The target is the CobW C-terminal domain of the zinc chaperone YeiR from Escherichia coli.

Target sequence: CGWIFDADTVFDTIGILEWARLAPVERVKGVLRIPEGLVRINRQGDDLHIETQNVAPPDSRIELISSSEADWNALQSALLK

Starting antibody Fv, with heavy chain (HC) and light chain (LC) each numbered sequentially: VH: EVQLVQSGAEVKKPGSSVKVSCKASGYTSTSYFLHWVRQAPGQGLEWIGEIIPLFNLAKYNQKFKDRATLTVDKSTSTAYMELSSLRSEDTAVYYCARNLAKSARLDLGVWGQGTLVTVSS VL: DIQMTQSPSSVSASVGDRVTITCKASQSISKYLAWYQQKPGKSPKLLIYKTGNLHSGVPSRFSDSGSGTDFTLTISSLQPEDFATYFCQQAYSYPATFGGGTKVEIK

Predicted complex (target, then binder):
């Protein structure tokens, strides 16, 4: 499952990291716009790597992988809060 | 080897502040999450908050939000927890702890040795 | 906040005994439960995380089980070095919360 959000969407840094850390999926990968610029997230299982740059990306892109059925709408709704 | 070394014990008067340090060694990444937990004498563990060193941003237990401040100095790999308006019930051992390398959830794989803070008149 | 209720508060046991400690969450935490051991004057040590995942260096006599709200820690054959206080902790959501502890004492 994957999503693209346009430049108008700026994610709260603490909130997006909480979401990426706790999402009930096997993998989270993305580059997201935050107030500080961008955050690059790569989580495999619970093993998380994050990077940041002081440059806003043109859009935000997120890819999720689950081996079992996931409620993608609930996950997206939690992300946009 | 990953180690968290905390500052020494402190005796404080009610109404004052304390600042406990936690120096990290054995790792250079800023992608870990550092937590603060306290334990009053003879009691259980209480989570104070978490700092994200990469952004110097903290999330607090609502109980401590108005009195606790978590910061990090990346140049010295040292985190700080400051607690203001101290009361006798703040007497506790204060721990810093880091998430497990394989788990970015709230489990705490590496612990500092603890810092006893005693608040008495 | 998710409340963690741990029982018993203490247990007296002999070397070689099987010891079981329970932990109940006030709402589902899936399998995101951790167990810690703490000896007097020392910091807690992680034993098990995400139910079923034994931390490096922890003896195989330690195991746990559970999902949702009900969890157990088992020490299959108690050793002298296992006399300590044990805490559960939910790692599911903020704020992290801990059980009240179980003191395992020599009989």
């Amino acid at each position: 499952c994957g999503w693209i959000f346009d430049a108008d969407t700026v994610f709260d840094t603490i909130g997006i990291l909480e979401w990426a850390r706790l999402a009930p999926v096997e993998r989270v990968k993305g580059v997201l716009r935050i107030p500080e610029g961008l955050v690059r997230i790569n989580r495999q299982g619970d093993d998380l790597h994050i990077e940041t740059q002081n440059v806003a990306p043109p859009d935000s892109r997120i890819e999720l992988i689950s081996s079992s059925e996931a409620d993608w709408n609930a996950l997206q709704s939690a992300l946009l809060k | 080897e990953v180690q968290l070394v905390q500052s020494g014990a402190e005796v404080k008067k009610p109404g004052s502040s304390v600042k406990v340090s936690c120096k990290a060694s054995g790792y250079t990444s800023t992608s870990y999450f550092l937590h603060w937990v306290r334990q009053a004498p003879g009691q259980g563990l209480e989570w104070i908050g978490e700092i994200i060193p990469l952004f110097n941003l903290a999330k607090y237990n609502q109980k401590f939000k108005d009195r606790a401040t978590l910061t990090v100095d990346k140049s010295t790999s040292t985190a700080y927890m400051e607690l203001s308006s101290l009361r006798s019930e703040d007497t506790a051992v204060y721990y810093c702890a880091r998430n497990l390398a394989k788990s970015a959830r709230l489990d705490l794989g590496v612990w500092g040795q603890g810092t006893l803070v005693t608040v008495s008149s | 906040d998710i409340q963690m209720t741990q029982s018993p508060s203490s247990v007296s046991a002999s070397v070689g005994d099987r010891v079981t400690i329970t932990c109940k969450a006030s709402q589902s935490i899936s399998k995101y439960l951790a167990w810690y051991q703490q000896k007097p004057g020392k910091s807690p040590k992680l034993l098990i995380y995400k139910t079923g995942n034994l931390h490096s260096g922890v003896p195989s006599r330690f195991s746990d089980s559970g999902s949702g709200t009900d969890f157990t820690l088992t020490i299959s054959s108690l050793q002298p070095e296992d006399f300590a206080t044990y805490f559960c902790q939910q790692a599911y959501s903020y704020p992290a919360t801990f059980g009240g502890g179980t003191k395992v004492e020599i009989k």

All structures and outcomes here are predicted rather than measured, and real binding may differ.

The first trial combines HC F33Y, F55S and A104D, and the calculation strongly disfavors it. In the parent, HC Phe33 lies against target Arg21 and Leu48, while HC Phe55 fills a largely nonpolar patch formed by target Thr13, Leu17, Ile34, Glu36, Val39 and Thr52. HC Ala104 makes backbone hydrogen bonds to target Arg21 and Asp46. The variant has no reliable docking geometry. Stripping the ring from that patch and putting a carboxylate beside target Asp46 are both plausible causes, but they cannot be separated.

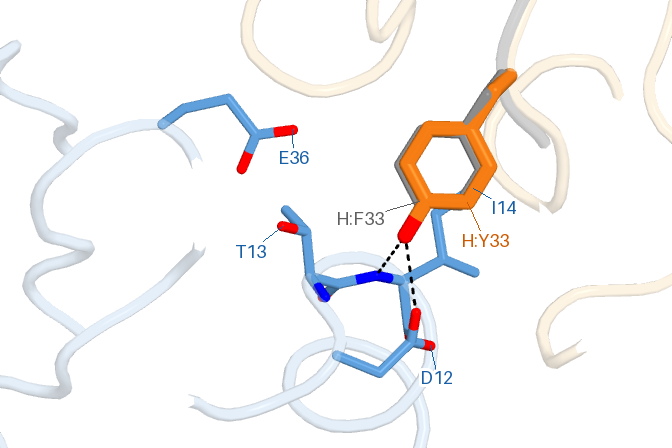
HC F33Y near target Asp12, Thr13, Ile14 and Glu36, with the parent overlaid on the new pose, the old side chain in gray, the new one in orange and target residues in blue. The close-ups each come from a single predicted structure, whose polar contacts are dashed; the text goes by what most predictions agree on, which may be fewer bonds.

Trial 2 makes the single change HC L57T, and computed binding goes down. The leucine touches both Thr13 and Ile14 on a target helix, whereas threonine reaches only Ile14. HC Arg105 also loses its hydrogen bond to the backbone of target Leu22. Other contacts appear, however, including a main-chain hydrogen bond between HC Lys102 and target Leu48, so the contacts alone do not settle why the design suffers.

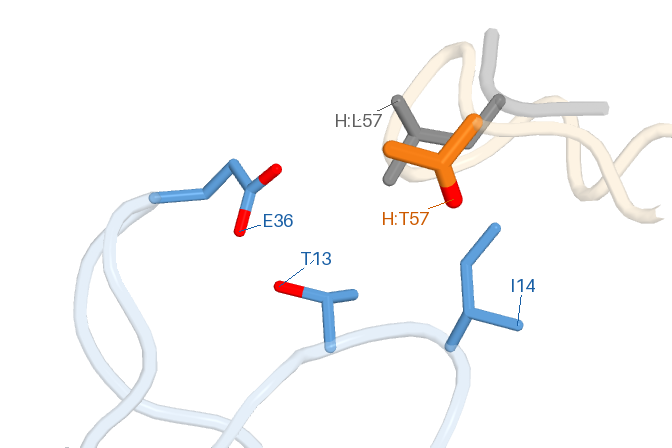
HC L57T beside target Thr13, Ile14 and Glu36.

With HC T30D in trial 3, computed binding is essentially unchanged. Neither threonine nor aspartate holds a persistent contact with the target, which probably explains why this CDR-H1 position tolerates a charge. The parent is kept.

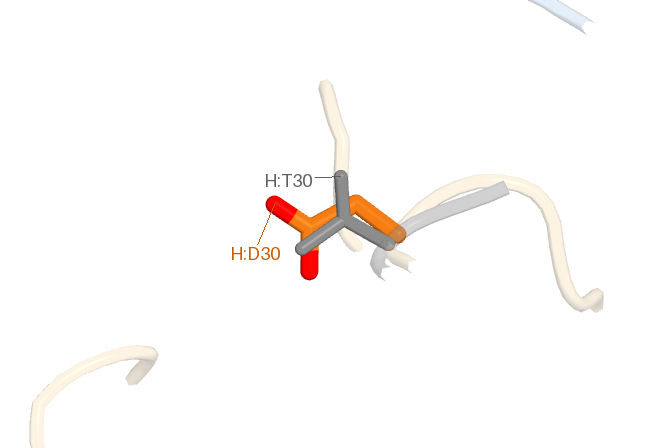
HC T30D, with no target residue near enough to show.

Trial 4, HC A101L, is computed to be about neutral. Either side chain only grazes target Asp47, so the extra nonpolar bulk seems to find little to cover. Elsewhere, gains and losses may cancel: HC Lys102 forms a salt bridge with target Asp47, for example, while HC Lys59 leaves target Ile14. The change is not retained.

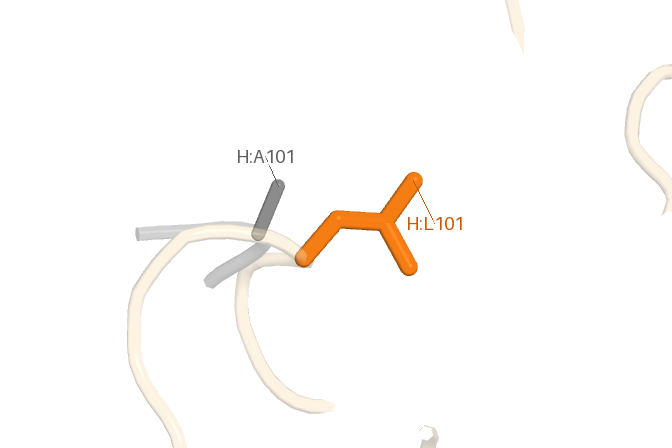
HC A101L, with no target residue within drawing range.

In trial 5, HC H35D, L57Y and S103H together are disfavored by the calculation. The binder shifts on the target. HC His103 now lies against target Leu48 and Ile50 and bonds through its backbone to target Arg21, but HC Asp35 lacks the histidine's faint contact with that arginine, and HC Tyr57 keeps target Ile14 without Thr13. HC Phe33, Ile52 and Leu54 come away from target Leu48, Leu17 and Ile50, respectively, suggesting that the new contacts cost too much established hydrophobic packing.

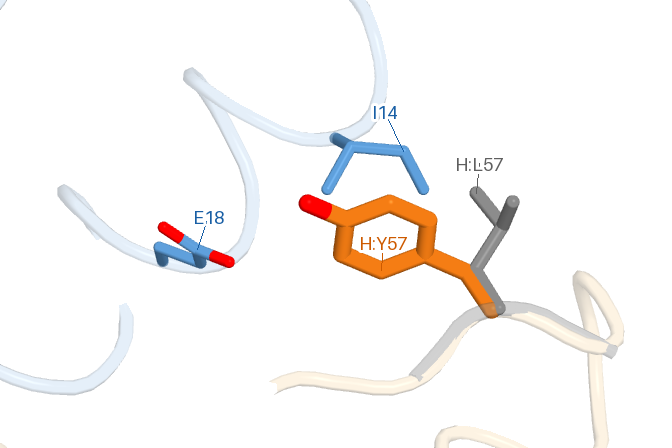
HC L57Y with target Ile14 and Glu18, the parent superposed on the new pose.

Trial 6 joins HC K102S and D107S with LC Y92F, and computed binding falls. HC Lys102 only skims target Asp46 and Asp47, whereas the serine nestles against target Arg21, Arg43 and Asp46 and hydrogen bonds to the Asp46 backbone. Neither of the other new residues has a lasting target contact. Meanwhile, HC Lys59 loses its salt bridge to target Glu18 and its contact with Ile14, and HC Ala104 loses its bond to target Arg21. Those losses may outweigh the local gain.

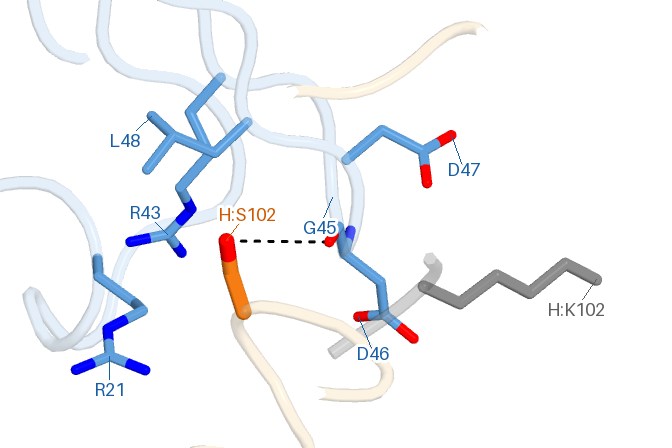
HC K102S among target Arg21, Arg43 and Gly45 through Leu48, with the parent overlaid on the new pose.

HC F55S, K59H and R105F make up trial 7, which is computed to be very unfavorable. The model cannot place this binder with confidence. Each change removes a working side chain: the ring in the nonpolar patch, the lysine paired with target Glu18, and the arginine spanning target Leu22 and Asp46. F55S has now appeared in two severe losses, though never alone.

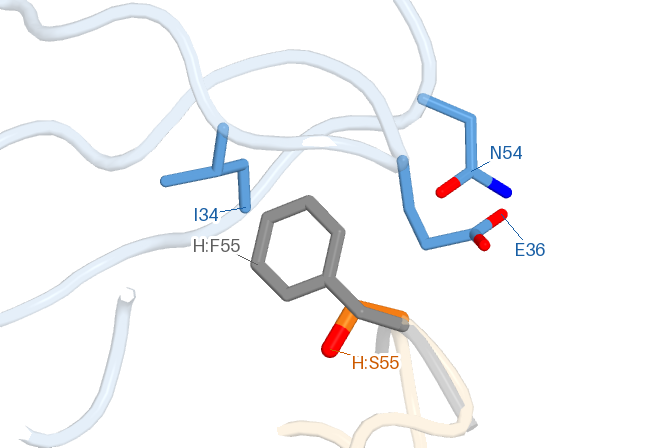
HC F55S near target Ile34, Glu36 and Asn54, with the parent superposed on the new pose.

Trial 8 brings HC A101G and A104F together with LC S93G, and computed binding drops sharply. No dependable complex emerges. Both glycines replace residues at the fringe of the interface, whereas HC Ala104 rests on target Leu48 with its backbone bonded to target Arg21 and Asp46. A phenyl ring may not fit such a close approach, although added loop flexibility could also contribute.

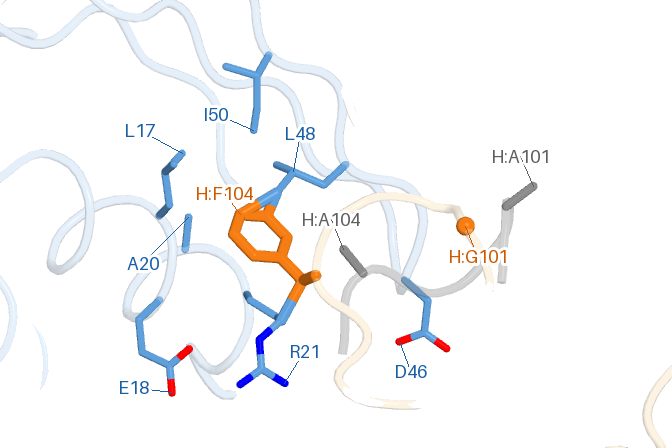
HC A104F and A101G, with target residues including Leu17, Arg21, Asp46 and Leu48.

The calculation heavily disfavors trial 9, made of HC S31L, E50Y and A104W. Again the binding geometry is uncertain. HC Ser31 only brushes the target in the parent, but HC Glu50 forms a salt bridge with target Arg21 that neutral tyrosine cannot reproduce. Tryptophan at HC 104 may crowd the surroundings of the same arginine.

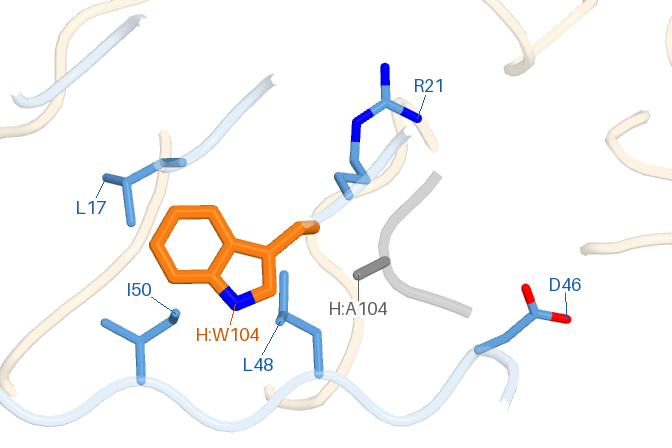
HC A104W with target Leu17, Arg21, Asp46, Leu48 and Ile50.

For trial 10, the changes are HC F33Q and H35W with LC Y94K, and computed binding goes far down. The model finds no convincing placement. All three original residues border target Arg21: HC Phe33 leans on it, HC His35 grazes it, and LC Tyr94 hydrogen bonds to it while covering target Glu18 and Leu22. Replacing two contacting rings, adding bulk and bringing in a positive charge plausibly spoils the site that receives this arginine.

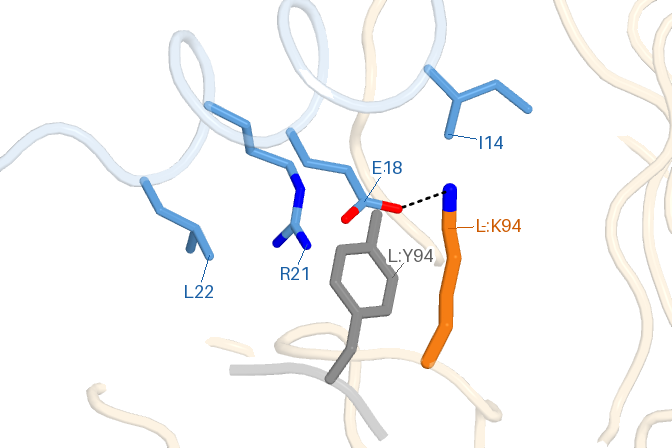
LC Y94K with target Ile14, Glu18, Arg21 and Leu22.

Trial 11 is HC S31N alone, and it is favored by the calculation. The serine makes only glancing contact with target Leu48, His49 and Ile50. Asparagine extends an amide far enough to lie against His49 and hydrogen bond both to it and to the Ile50 backbone. HC Phe33 also picks up target Ile50, while HC Arg105 gives up its bond to the target Leu22 backbone. A better hold on this target strand is the likely benefit, and the variant becomes the parent.

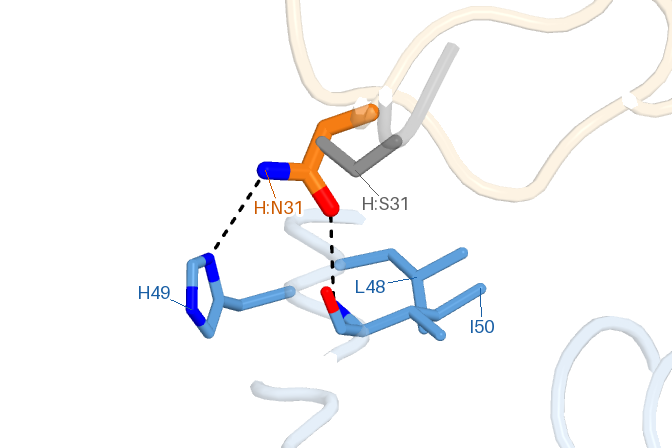
HC S31N alongside target Leu48, His49 and Ile50.

In trial 12, HC L57A and K102N with LC Y92F raise computed binding slightly. HC Ala57 keeps target Ile14 but loses Thr13, HC Asn102 preserves the main-chain bond to target Leu48 that lysine makes in this parent, and LC Phe92 remains marginal at target Leu22. HC Phe55 slips off target Glu36. These contacts do not explain the gain, but they suggest that losing target Thr13 is not the whole story behind L57T. All three changes are carried forward.

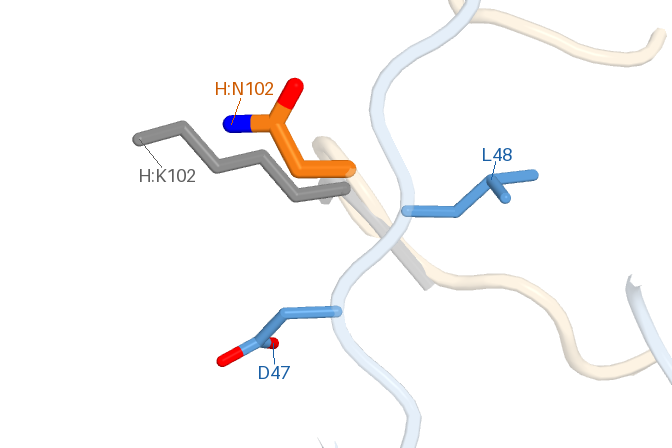
HC K102N next to target Asp47 and Leu48.

Trial 13 adds HC A101K and L106F with LC Y94F, a set computed to be favorable. LC Phe94 still covers target Glu18 and Leu22 but cannot hydrogen bond to Arg21, so the hydroxyl appears dispensable here. HC Lys101 has no stable target partner, and HC 106 trades a light touch on target Arg21 for one on Leu22. HC Ala104 settles against target Asp46, while HC Asn31 loses its hydrogen bond to target His49. The contacts offer no clear cause, and no single change can be credited. This design is the new parent.

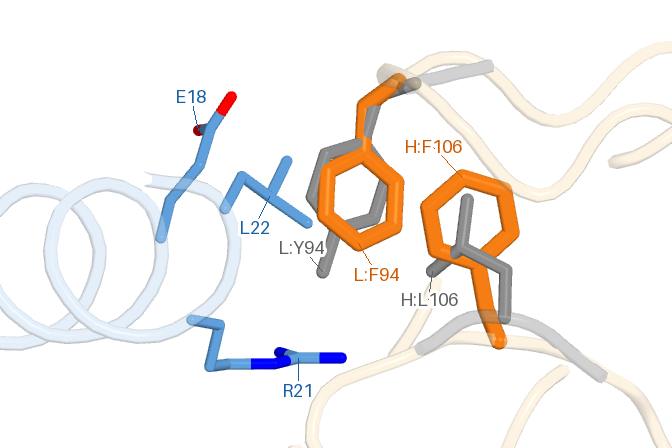
LC Y94F and HC L106F with target Glu18, Arg21 and Leu22.

With HC E50D, L54M and S103H in trial 14, computed binding falls steeply. The complex is too uncertain to read new contacts from. In the parent, HC Glu50 pairs with target Arg21, HC Leu54 rests on target Thr52, and HC Ser103 skirts target Asp46 and Leu48. Aspartate keeps the charge but may be too short for the salt bridge. S103H, also present when the binder shifts in trial 5, is another suspect.

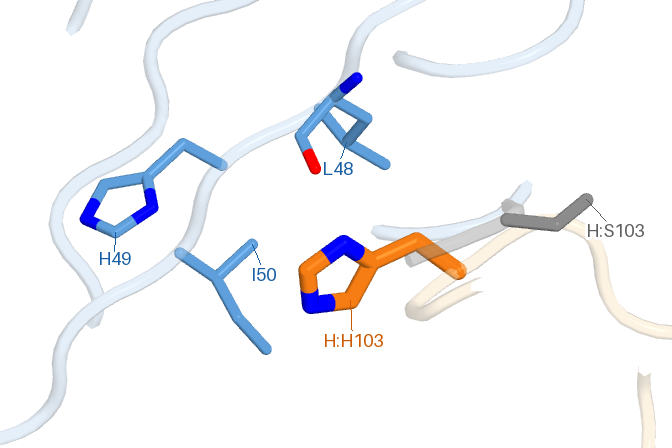
HC S103H by target Leu48, His49 and Ile50, with the parent overlaid on the new pose.

Trial 15 introduces HC F33K, A104I and R105Q and is strongly disfavored by the calculation. No trustworthy arrangement is found. Lysine replaces a ring covering target Arg21, Leu48 and Ile50 with a charge that could repel the arginine. Branched isoleucine may crowd the alanine's snug site, and glutamine cannot keep the salt bridge that HC Arg105 makes with target Asp46 in this parent.

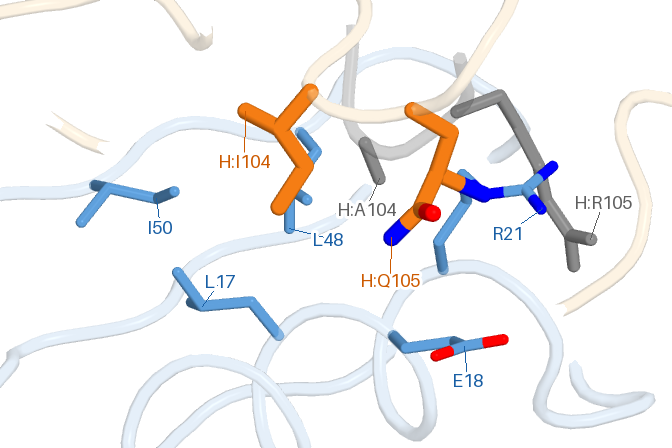
HC A104I and R105Q with target Leu17, Glu18, Arg21, Leu48 and Ile50.

Trial 16 pairs the reversions HC A57L and N102K with HC A104P, and is computed to be unfavorable. HC Leu57 regains target Thr13, and HC Lys102 adds contact with target Asp47. HC Pro104 keeps the alanine's neighbors and its backbone bond to target Arg21, but the main-chain bond to target Asp46 disappears, as expected for a residue without an amide hydrogen. That is a plausible cause, though it is not isolated, and HC Lys59 and Arg105 also lose packing.

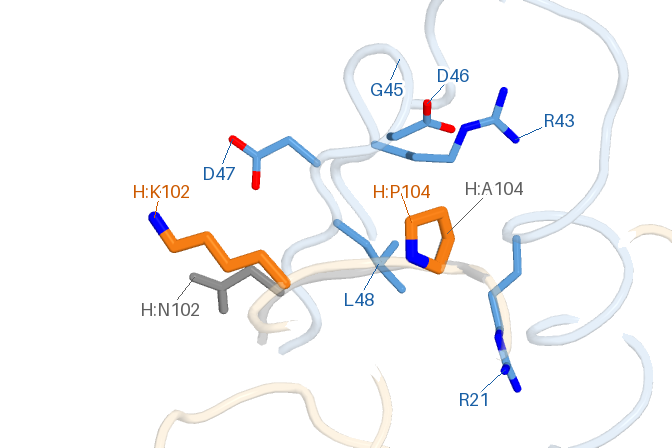
HC A104P and N102K among target Arg21, Arg43 and Gly45 through Leu48.

The best design overall comes from trial 13, and its computed binding is far above that of the start. It carries HC S31N, L57A, A101K, K102N and L106F, with LC Y92F and Y94F.

Final sequence: VH: EVQLVQSGAEVKKPGSSVKVSCKASGYTSTNYFLHWVRQAPGQGLEWIGEIIPLFNAAKYNQKFKDRATLTVDKSTSTAYMELSSLRSEDTAVYYCARNLKNSARFDLGVWGQGTLVTVSS VL: DIQMTQSPSSVSASVGDRVTITCKASQSISKYLAWYQQKPGKSPKLLIYKTGNLHSGVPSRFSDSGSGTDFTLTISSLQPEDFATYFCQQAFSFPATFGGGTKVEIK

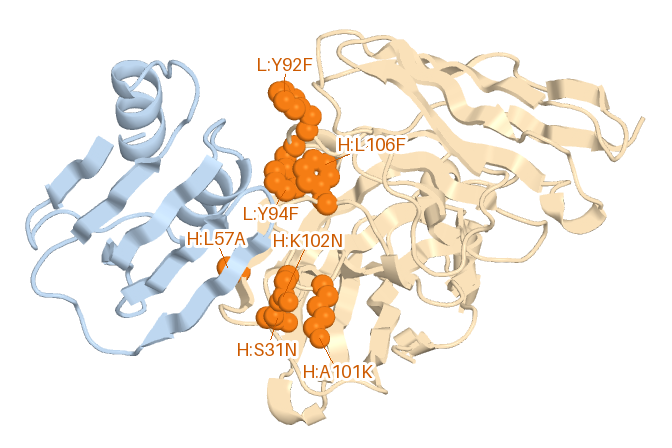
The final complex, with the target in pale blue, the binder in pale orange and side chains that differ from the start as orange spheres.

The predictions favor a binder that surrounds target Arg21 while holding the neighboring helix and strand. In the confidently modelled final complex, that means glutamate at HC 50 for the salt bridge and aromatic rings at HC 33 and LC 94, where phenylalanine suffices. Hydrophobic HC Ile52, Leu54 and especially Phe55 cover the surface around target Leu17 and Thr52. Positive side chains meet the acidic edges, with HC Lys59 at target Glu18 and both HC Arg105 and LC Lys50 at target Asp46, which also accepts a hydrogen bond from LC Tyr32.

They also favor main-chain pairing of HC 102 with target Leu48 and of HC 104 with target Asp46, with alanine at HC 104 supplying both a small side chain and a free backbone amide. Asparagine at HC 31 is the only change computed to help on its own, although its bond to target His49 does not persist. HC 30 and 101 tolerate the substitutions tried.

The predictions argue against bulk, negative charge or proline at HC 104, serine at HC 55, threonine at HC 57, and replacing HC Phe33 or Glu50. Apart from the threonine, each of these warnings rests on combined changes, so its individual weight remains an inference.